Reading the interface of a minibinder against a bacterial protein tyrosine phosphatase

The starting design was a 72-residue minibinder that laid its N-terminal strand into the beta sheet of a bacterial protein tyrosine phosphatase, with two of its helices resting on the surface alongside. All structures and outcomes here are computed predictions, and none has been tested experimentally.

Target sequence: MGNICRSPTAEGVMRAKLRAAGLDARIEVESAGTHGYHVGEAPDRRTCQAAQRRGYDLSGLRGRQVAAEDFARFDWILAADRQNLALLNAKCPPSYRGKLHLLLEPLPGGQEVPDPYYGGADGFDRVLDLVEAACDAWLLRVVGDAERAAR

Starting binder: LIRIRIVKDPEELFRKRAAEIRARVARFPELAALFDRDQRELAGIGDVDERLRIGFKRLNRLLDRVQEARRQ

This is the structural model for those sequences.
Amino acid sequence: MGNICRSPTAEGVMRAKLRAAGLDARIEVESAGTHGYHVGEAPDRRTCQAAQRRGYDLSGLRGRQVAAEDFARFDWILAADRQNLALLNAKCPPSYRGKLHLLLEPLPGGQEVPDPYYGGADGFDRVLDLVEAACDAWLLRVVGDAERAAR
Amino acid sequence: LIRIRIVKDPEELFRKRAAEIRARVARFPELAALFDRDQRELAGIGDVDERLRIGFKRLNRLLDRVQEARRQ
Repeated sequence: MGNICRSPTAEGVMRAKLRAAGLDARIEVESAGTHGYHVGEAPDRRTCQAAQRRGYDLSGLRGRQVAAEDFARFDWILAADRQNLALLNAKCPPSYRGKLHLLLEPLPGGQEVPDPYYGGADGFDRVLDLVEAACDAWLLRVVGDAERAAR
Repeated sequence: LIRIRIVKDPEELFRKRAAEIRARVARFPELAALFDRDQRELAGIGDVDERLRIGFKRLNRLLDRVQEARRQ
């Protein structure tokens, strides 16, 4: 849960999609881990290479740890897997629990983003495929909510 | 995990993005000089909305240049 593979990938992809939609000044995305083990560290080199092949530059991202104020400050908090979701749910004040979701929730089948750390190189591409699809769906939800909030 | 929010303070977001880009351009002297020039020119724009609009566009151009430079 150290914010070096899956979550930096999701941040980079979502930020790119927000920029392509002209929303990168209106909607902010940040990644984090549930633990402090990798605070300040760059993303996994293999993750960066796979993302770069698709035009995403993750090299400037550094590991961060989720903070208590995040539950109030952010509108959506998306976990890569159920273990991270459970840890967030345990820390989250009850009034903010509606902000917690699985990243792949909009996709069929209750999927989780697989951890590519111990897998072969194809694991990083599989993460990217899932993350790209999920972020497309989240962009629509986030834009819809932002438009309603502006009314 | 990722955390997403609707931005209520775009000047704060701009400062954060500028700091990230400054760090990325530090190892590319020509891009660092462009960053510094862009910040000086932005400081001369009095209208906050115009300064931010132009500012985000310039930061995104620098990001593209950094990504291109890294493909070497």

The binder's strand made backbone hydrogen bonds on both sides, to the target's Arg26 to Ala32 stretch and to its Asp75 to Leu78 stretch. Binder Ile2, Ile4 and Ile6 pointed toward mostly hydrophobic residues, while Arg3 and Arg5 faced the other way, toward the target's Glu28, Glu30 and Asp70. The binder's first and third helices added largely polar contacts. Each variant below carried one mutation in the binder and was compared with the parent, meaning the best design up to that point.

Versus the parent, F56Y was predicted to bind worse. Phe56, on the binder's third helix, had rested against the target's Ala25. Tyrosine kept that contact and also reached the target's Asp24, but its hydroxyl found no hydrogen bond across the interface, and binder Arg70 lost its hydrogen bond to the target's Ser59. An unpaired polar group may have been a poor addition at this spot.

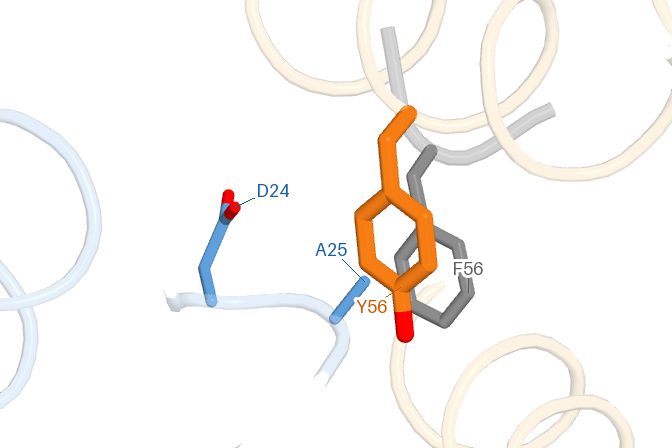
F56Y beside target Asp24 and Ala25, with the old side chain in gray, the new one in orange and the target's residues in blue. These views use one predicted model apiece and draw its polar contacts as dashes; the discussion ignores those that don't recur across predictions.

N60Q was predicted to reduce affinity for the target. Binder Asn60 had lain against the target's Arg19 while hydrogen bonding to its Asp24. The longer glutamine bonded to Arg19 instead, and the salt bridge from binder Asp64 to that arginine disappeared, as did the bond from Arg70 to the target's Ser59. Binder Ile6 picked up a contact with the target's Asp145, but on balance the shorter amide seemed to suit this polar network better.

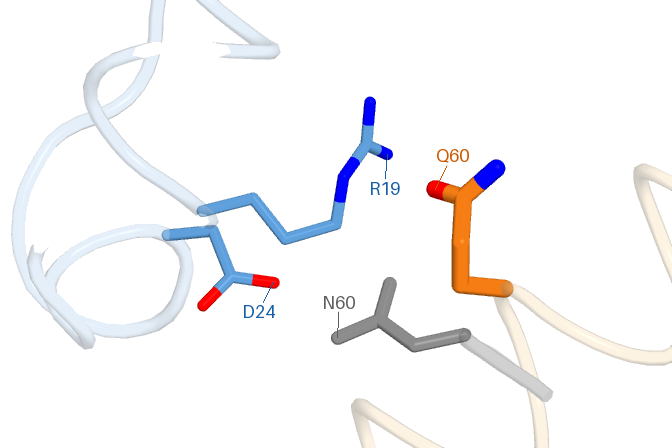
N60Q with target Arg19 and Asp24.

Following F56V, the target was expected to be bound less well than by the parent. Valine only grazed the target's Asp24 and Ala25, and new contacts elsewhere, from binder Ile6 to target Asp145 and binder Pro10 to target Arg26, did not compensate. Taken with the tyrosine result, this suggested that the position needed the reach of a ring without a polar tip.

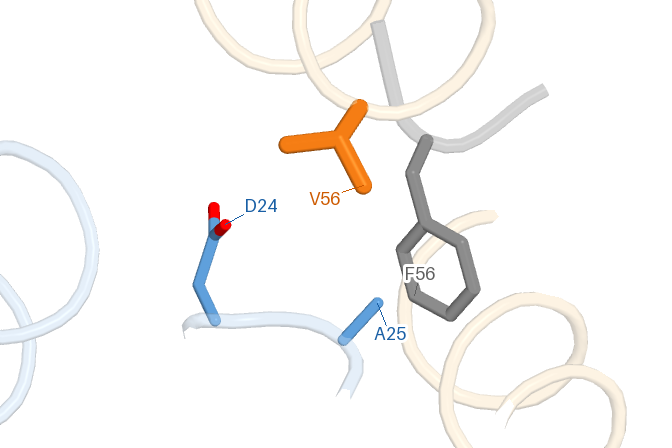
F56V with target Asp24 and Ala25.

The predictions placed I4D far below the parent. Ile4 had sat in the middle of the binder's strand, its side chain against the target's Val29, Trp76 and Val142 and its backbone bonded to Asp75 and Trp76. With aspartate there, no reliable binding arrangement emerged, so there were no new contacts to read. The likely cause was the cost of burying a charge among hydrophobic residues, compounded by aspartate's weak preference for strands.

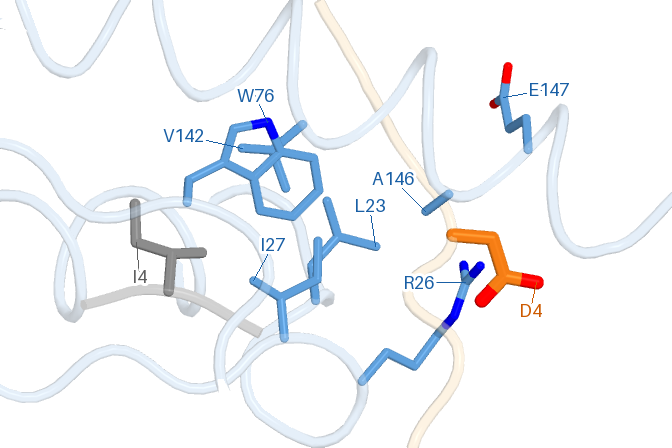
I4D laid onto the parent's pose, with nearby target residues including Ile27, Trp76 and Val142.

I4V was likely a wash. Valine kept the same contacts with the target's Val29, Trp76 and Val142, along with the same backbone bonds. Both side chains are hydrophobic and beta-branched, which suits a strand, and isoleucine's extra carbon apparently mattered little. The starting design remained the parent.

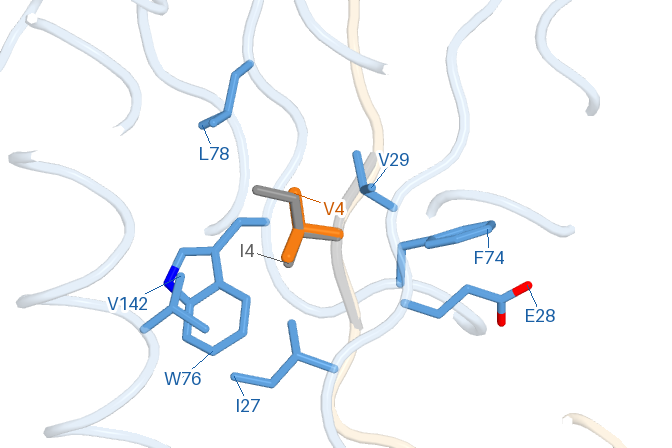
I4V among target residues including Val29, Trp76 and Val142.

Under R24E, predicted binding to the target was better. Arg24, on the binder's first helix, had formed a salt bridge with the target's Asp57 and touched Gly60, whereas the glutamate made no lasting contact with the target. The contacts did not explain this gain, though it was a useful reminder that a modelled surface salt bridge need not be an asset. This variant became the parent.

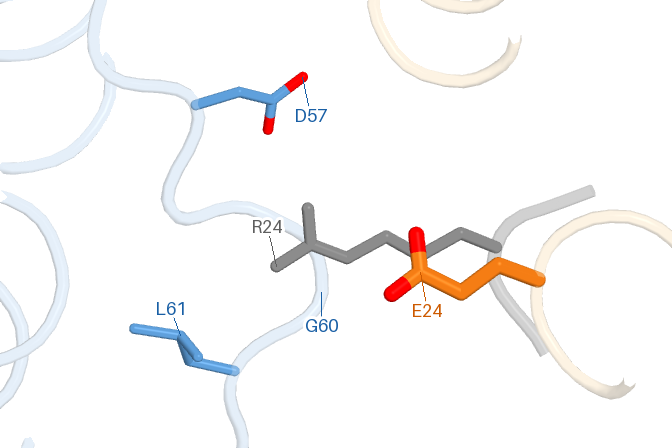
R24E near target Asp57, Gly60 and Leu61.

Against that new parent, L1M was predicted to bind better. Binder Leu1 had touched the target's Ala32 and Leu88 and made a backbone bond to Ala32. Methionine kept all of this and extended to Val66 and Ile77, so its long, flexible side chain probably filled the hydrophobic pocket more completely. Nearby, binder Arg3 gave up its own contact with Ile77, and Arg5 came against the target's Arg73. The mutation was carried forward alongside R24E.

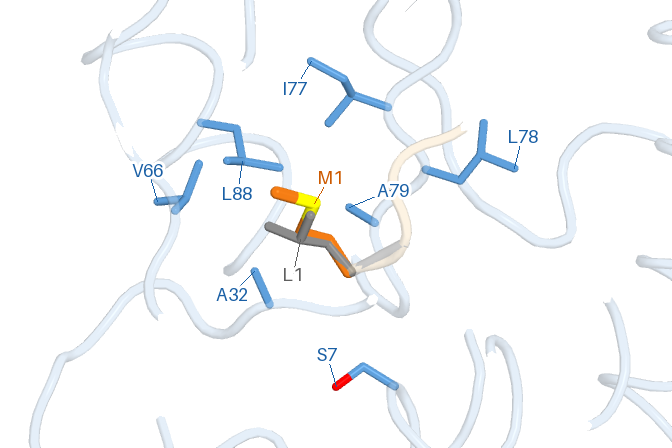
L1M with target residues including Ala32, Val66, Ile77 and Leu88.

M1Y was predicted to lower affinity relative to the parent. Tyrosine touched the same target residues as methionine, kept the backbone bond and even added a hydrogen bond to the target's Asp70. Nothing in those contacts accounted for the drop. One possibility was that a rigid ring fitted the pocket less comfortably than a chain able to bend.

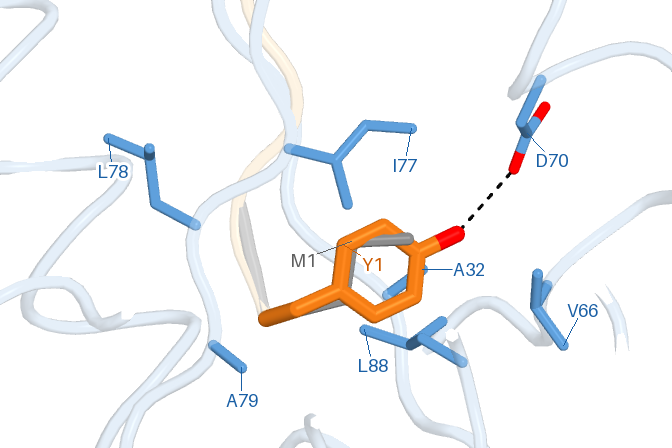
M1Y with target residues including Val66, Asp70, Ile77 and Leu88.

After E20K, the target was expected to be bound about as well as by the parent. Binder Glu20 had by then been only brushing the target's Arg15, and lysine instead hydrogen bonded to the backbone of Gly60. Binder Arg17 gained a salt bridge to the target's Asp24, while Arg5 and Lys16 lost theirs to its Glu28. The exposed charges appeared to trade partners for no net benefit, and Glu20 stayed.

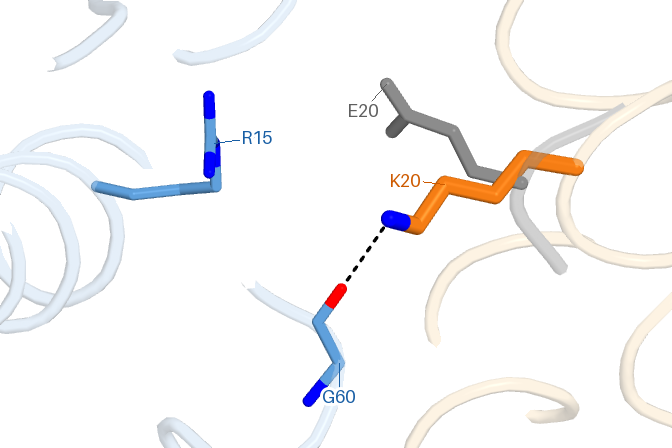
E20K with target Arg15 and Gly60.

R70E fell below the parent in the predictions. In the parent, Arg70 on the binder's third helix formed a salt bridge with the target's Asp57 and both touched and hydrogen bonded to Ser59. Glutamate still bonded to Ser59, but it put a negative charge next to Asp57. Exchanging attraction for repulsion was a plausible reason for the loss.

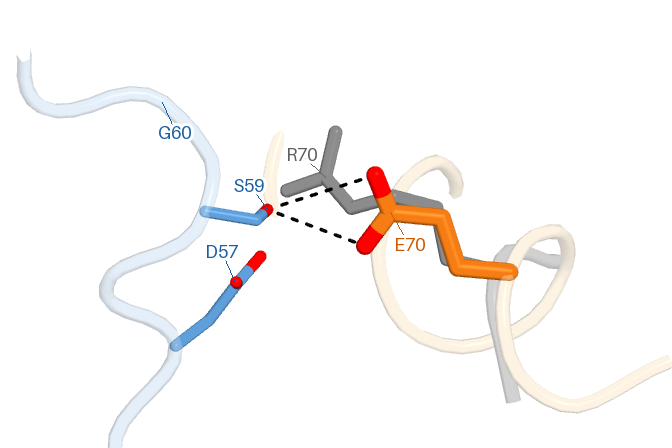
R70E with target Asp57, Ser59 and Gly60.

R70Q was likely a setback. Glutamine carried no charge to repel the target's Asp57, but it could not form the salt bridge either, and it made only a glancing contact with Ser59. Since the neutral and acidic replacements both fared worse, the arginine itself seemed to contribute, probably through its positive charge and long reach.

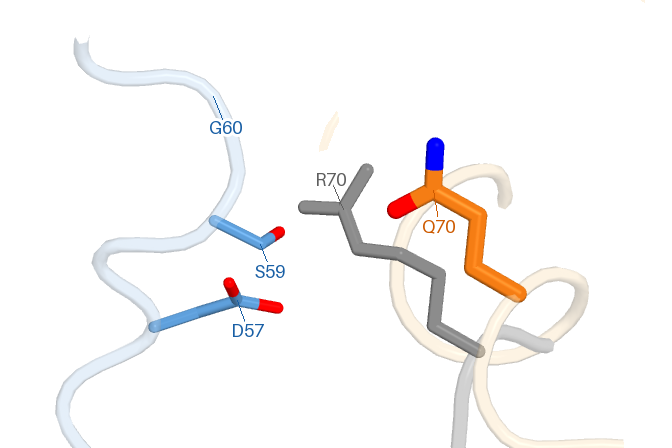
R70Q with target Asp57, Ser59 and Gly60.

With I4Y, computed binding to the target was worse. Tyrosine kept the isoleucine's contacts, reached the target's Ile27 and added a hydrogen bond to Trp76. Its neighbors shifted, however: binder Ile2 lost the target's Ser31, and Ile6 moved off Ala146 toward Ile27 and Asp145. The ring may have been too bulky to let the strand sit as before. With valine tolerated and aspartate strongly disfavored, the site appeared to prefer a compact, nonpolar side chain.

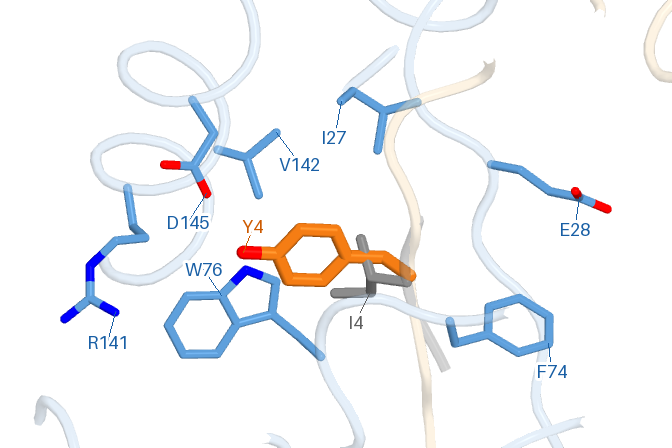
I4Y among target residues including Ile27, Trp76, Val142 and Asp145.

Compared with the parent, L13Y was predicted to bind better. Leu13, on the binder's first helix, had lain against the target's Ala25 and Glu28, and tyrosine touched the same residues. Further along that helix, Arg17 came against the target's Arg15, and Glu20 gained a salt bridge with the target's Arg64 while also nearing the like-charged Glu30. Binder Val7 lost its contact with Glu28. A broader side chain may have covered the patch better or settled the helix differently, but the contacts did not single out a cause. Tyr13 joined Met1 and Glu24 in the parent.

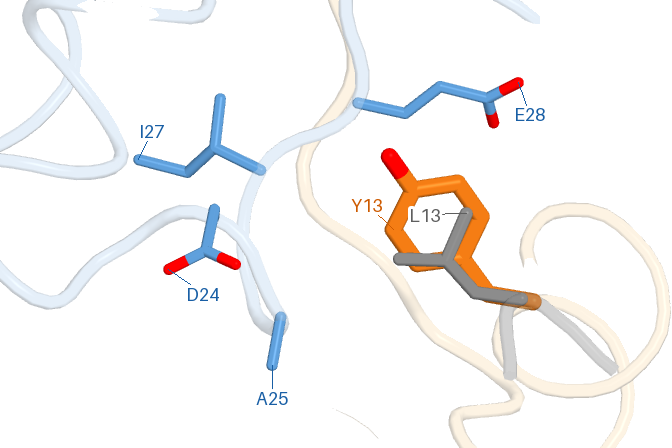
L13Y with target Asp24, Ala25, Ile27 and Glu28.

M1I was predicted to weaken affinity for the target. Isoleucine kept the target's Ala32 and Val66 but exchanged Ile77 and Leu88 for Leu78 and Ala79, while binder Arg3 gained contacts with the target's Ser31 and Ala32. The shorter, branched side chain apparently could not span the pocket as methionine did. Leucine, tyrosine and isoleucine had each come out behind methionine, which pointed to length combined with flexibility as the useful property.

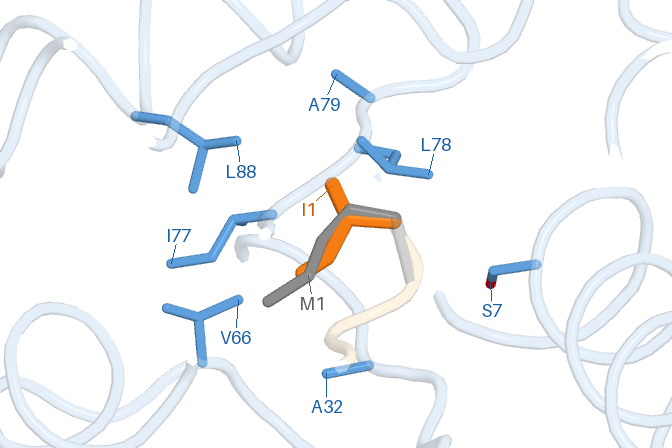
M1I with target residues including Val66, Ile77, Leu78, Ala79 and Leu88.

Following V7Y, the target was expected to be bound far less well than by the parent. Val7, just past the end of the binder's strand, had nestled against the target's Arg26 and Ile27. Tyrosine kept the backbone bond to Arg26 but lost that packing, lying against the target's Glu28 and hydrogen bonding to it and to Arg73. Binder Arg5 lost both its packing and its salt bridge with Glu28, and Arg3 no longer lay against the target's Glu30. The ring seemed to have won its new bonds by displacing a neighbor, and scattered contacts gained elsewhere did not make up for it.

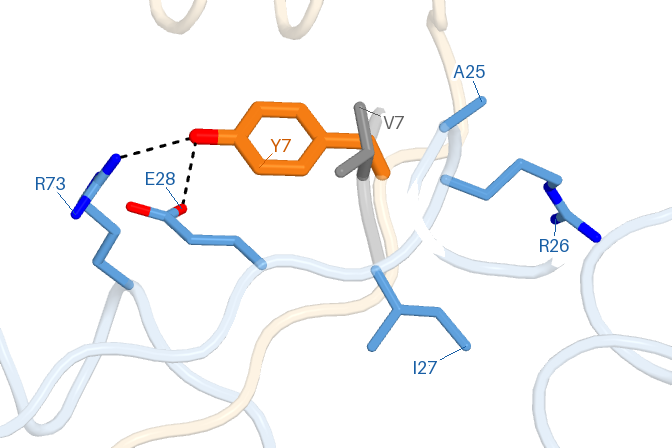
V7Y with target residues including Arg26, Ile27, Glu28 and Arg73.

The predictions put R3M level with the parent. Binder Arg3 had formed salt bridges with the target's Glu30 and Asp70, though it also sat near the like-charged Arg64. Methionine gave up the bridges and the repulsion together, kept the backbone bond and the packing against Glu30, Asp70 and Phe74, and reached the target's Ile77. There were small losses at binder Met1, Ile2 and Glu20. A long side chain lying across the sheet may have mattered more here than its charge, and Arg3 was retained.

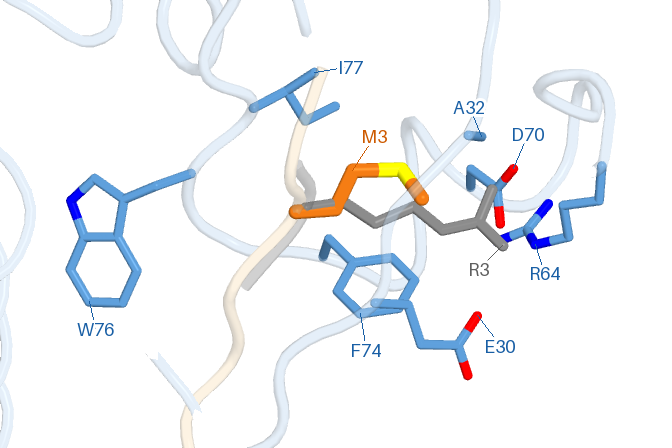
R3M with target residues including Glu30, Arg64, Asp70, Phe74 and Ile77.

I2W was likely a step backward. Binder Ile2 had fitted among the target's Ala10, Glu11, Val29, Ser31 and Leu78. Tryptophan lost Glu11 and Val29 and spread toward the target's Arg6, Ser7, Ala79, Ala80 and Leu103, adding a hydrogen bond to the backbone of Ser7. It touched more of the target, but the large ring was probably a poorer match for the space that isoleucine had occupied.

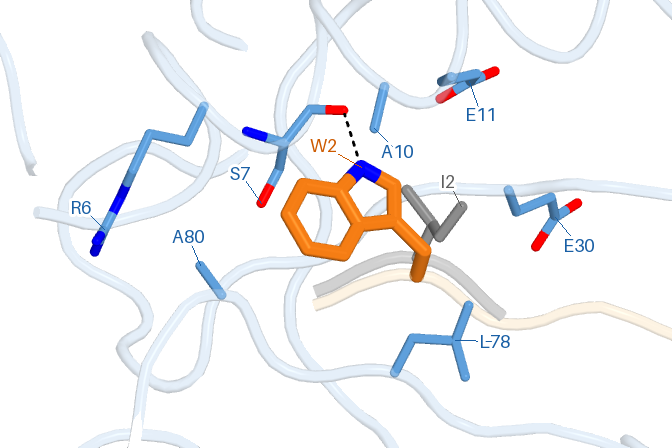
I2W with target residues including Arg6, Ser7, Ala10, Glu11 and Leu78.

The best design overall combined L1M, L13Y and R24E. It was predicted to bind far better than the starting design, and its interface was modelled with confidence.

Final binder: MIRIRIVKDPEEYFRKRAAEIRAEVARFPELAALFDRDQRELAGIGDVDERLRIGFKRLNRLLDRVQEARRQ

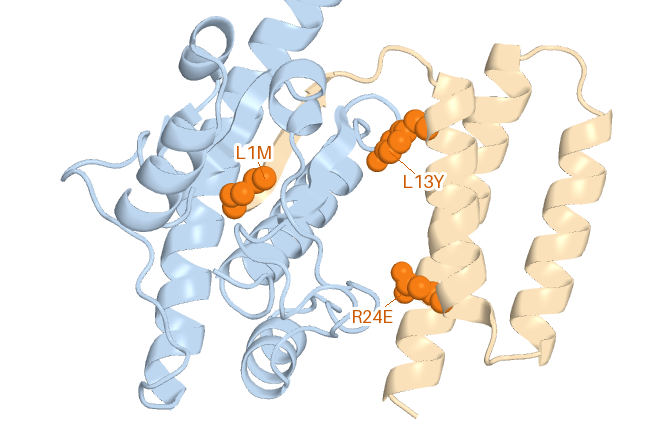
The whole final complex, with the target in pale blue, the binder in pale orange and the side chains that differ from the start as orange spheres.

For this target, the predictions favored an interface built on a strand that paired with the sheet on both sides and carried closely fitting side chains. They preferred flexible methionine at binder position 1, spanning the target's Val66, Ile77 and Leu88, along with isoleucine at 2, isoleucine or valine at 4 against the target's Val29 and Trp76, and a small valine at 7. Position 3 accepted either arginine or methionine. On the helices, they favored tyrosine at 13 and phenylalanine at 56 over the target's Ala25, asparagine at 60 by its Arg19 and Asp24, and arginine at 70 facing its Asp57 and Ser59. Glutamate was preferred to arginine at 24 for unclear reasons, and either charge served at 20.

The main things they disfavored were a buried charge at position 4, aromatic rings at 1, 2, 4 or 7, and loss of the positive charge at 70. Those rings each added hydrogen bonds and still lowered predicted binding, so a good fit along the strand appeared to be worth more than extra contacts.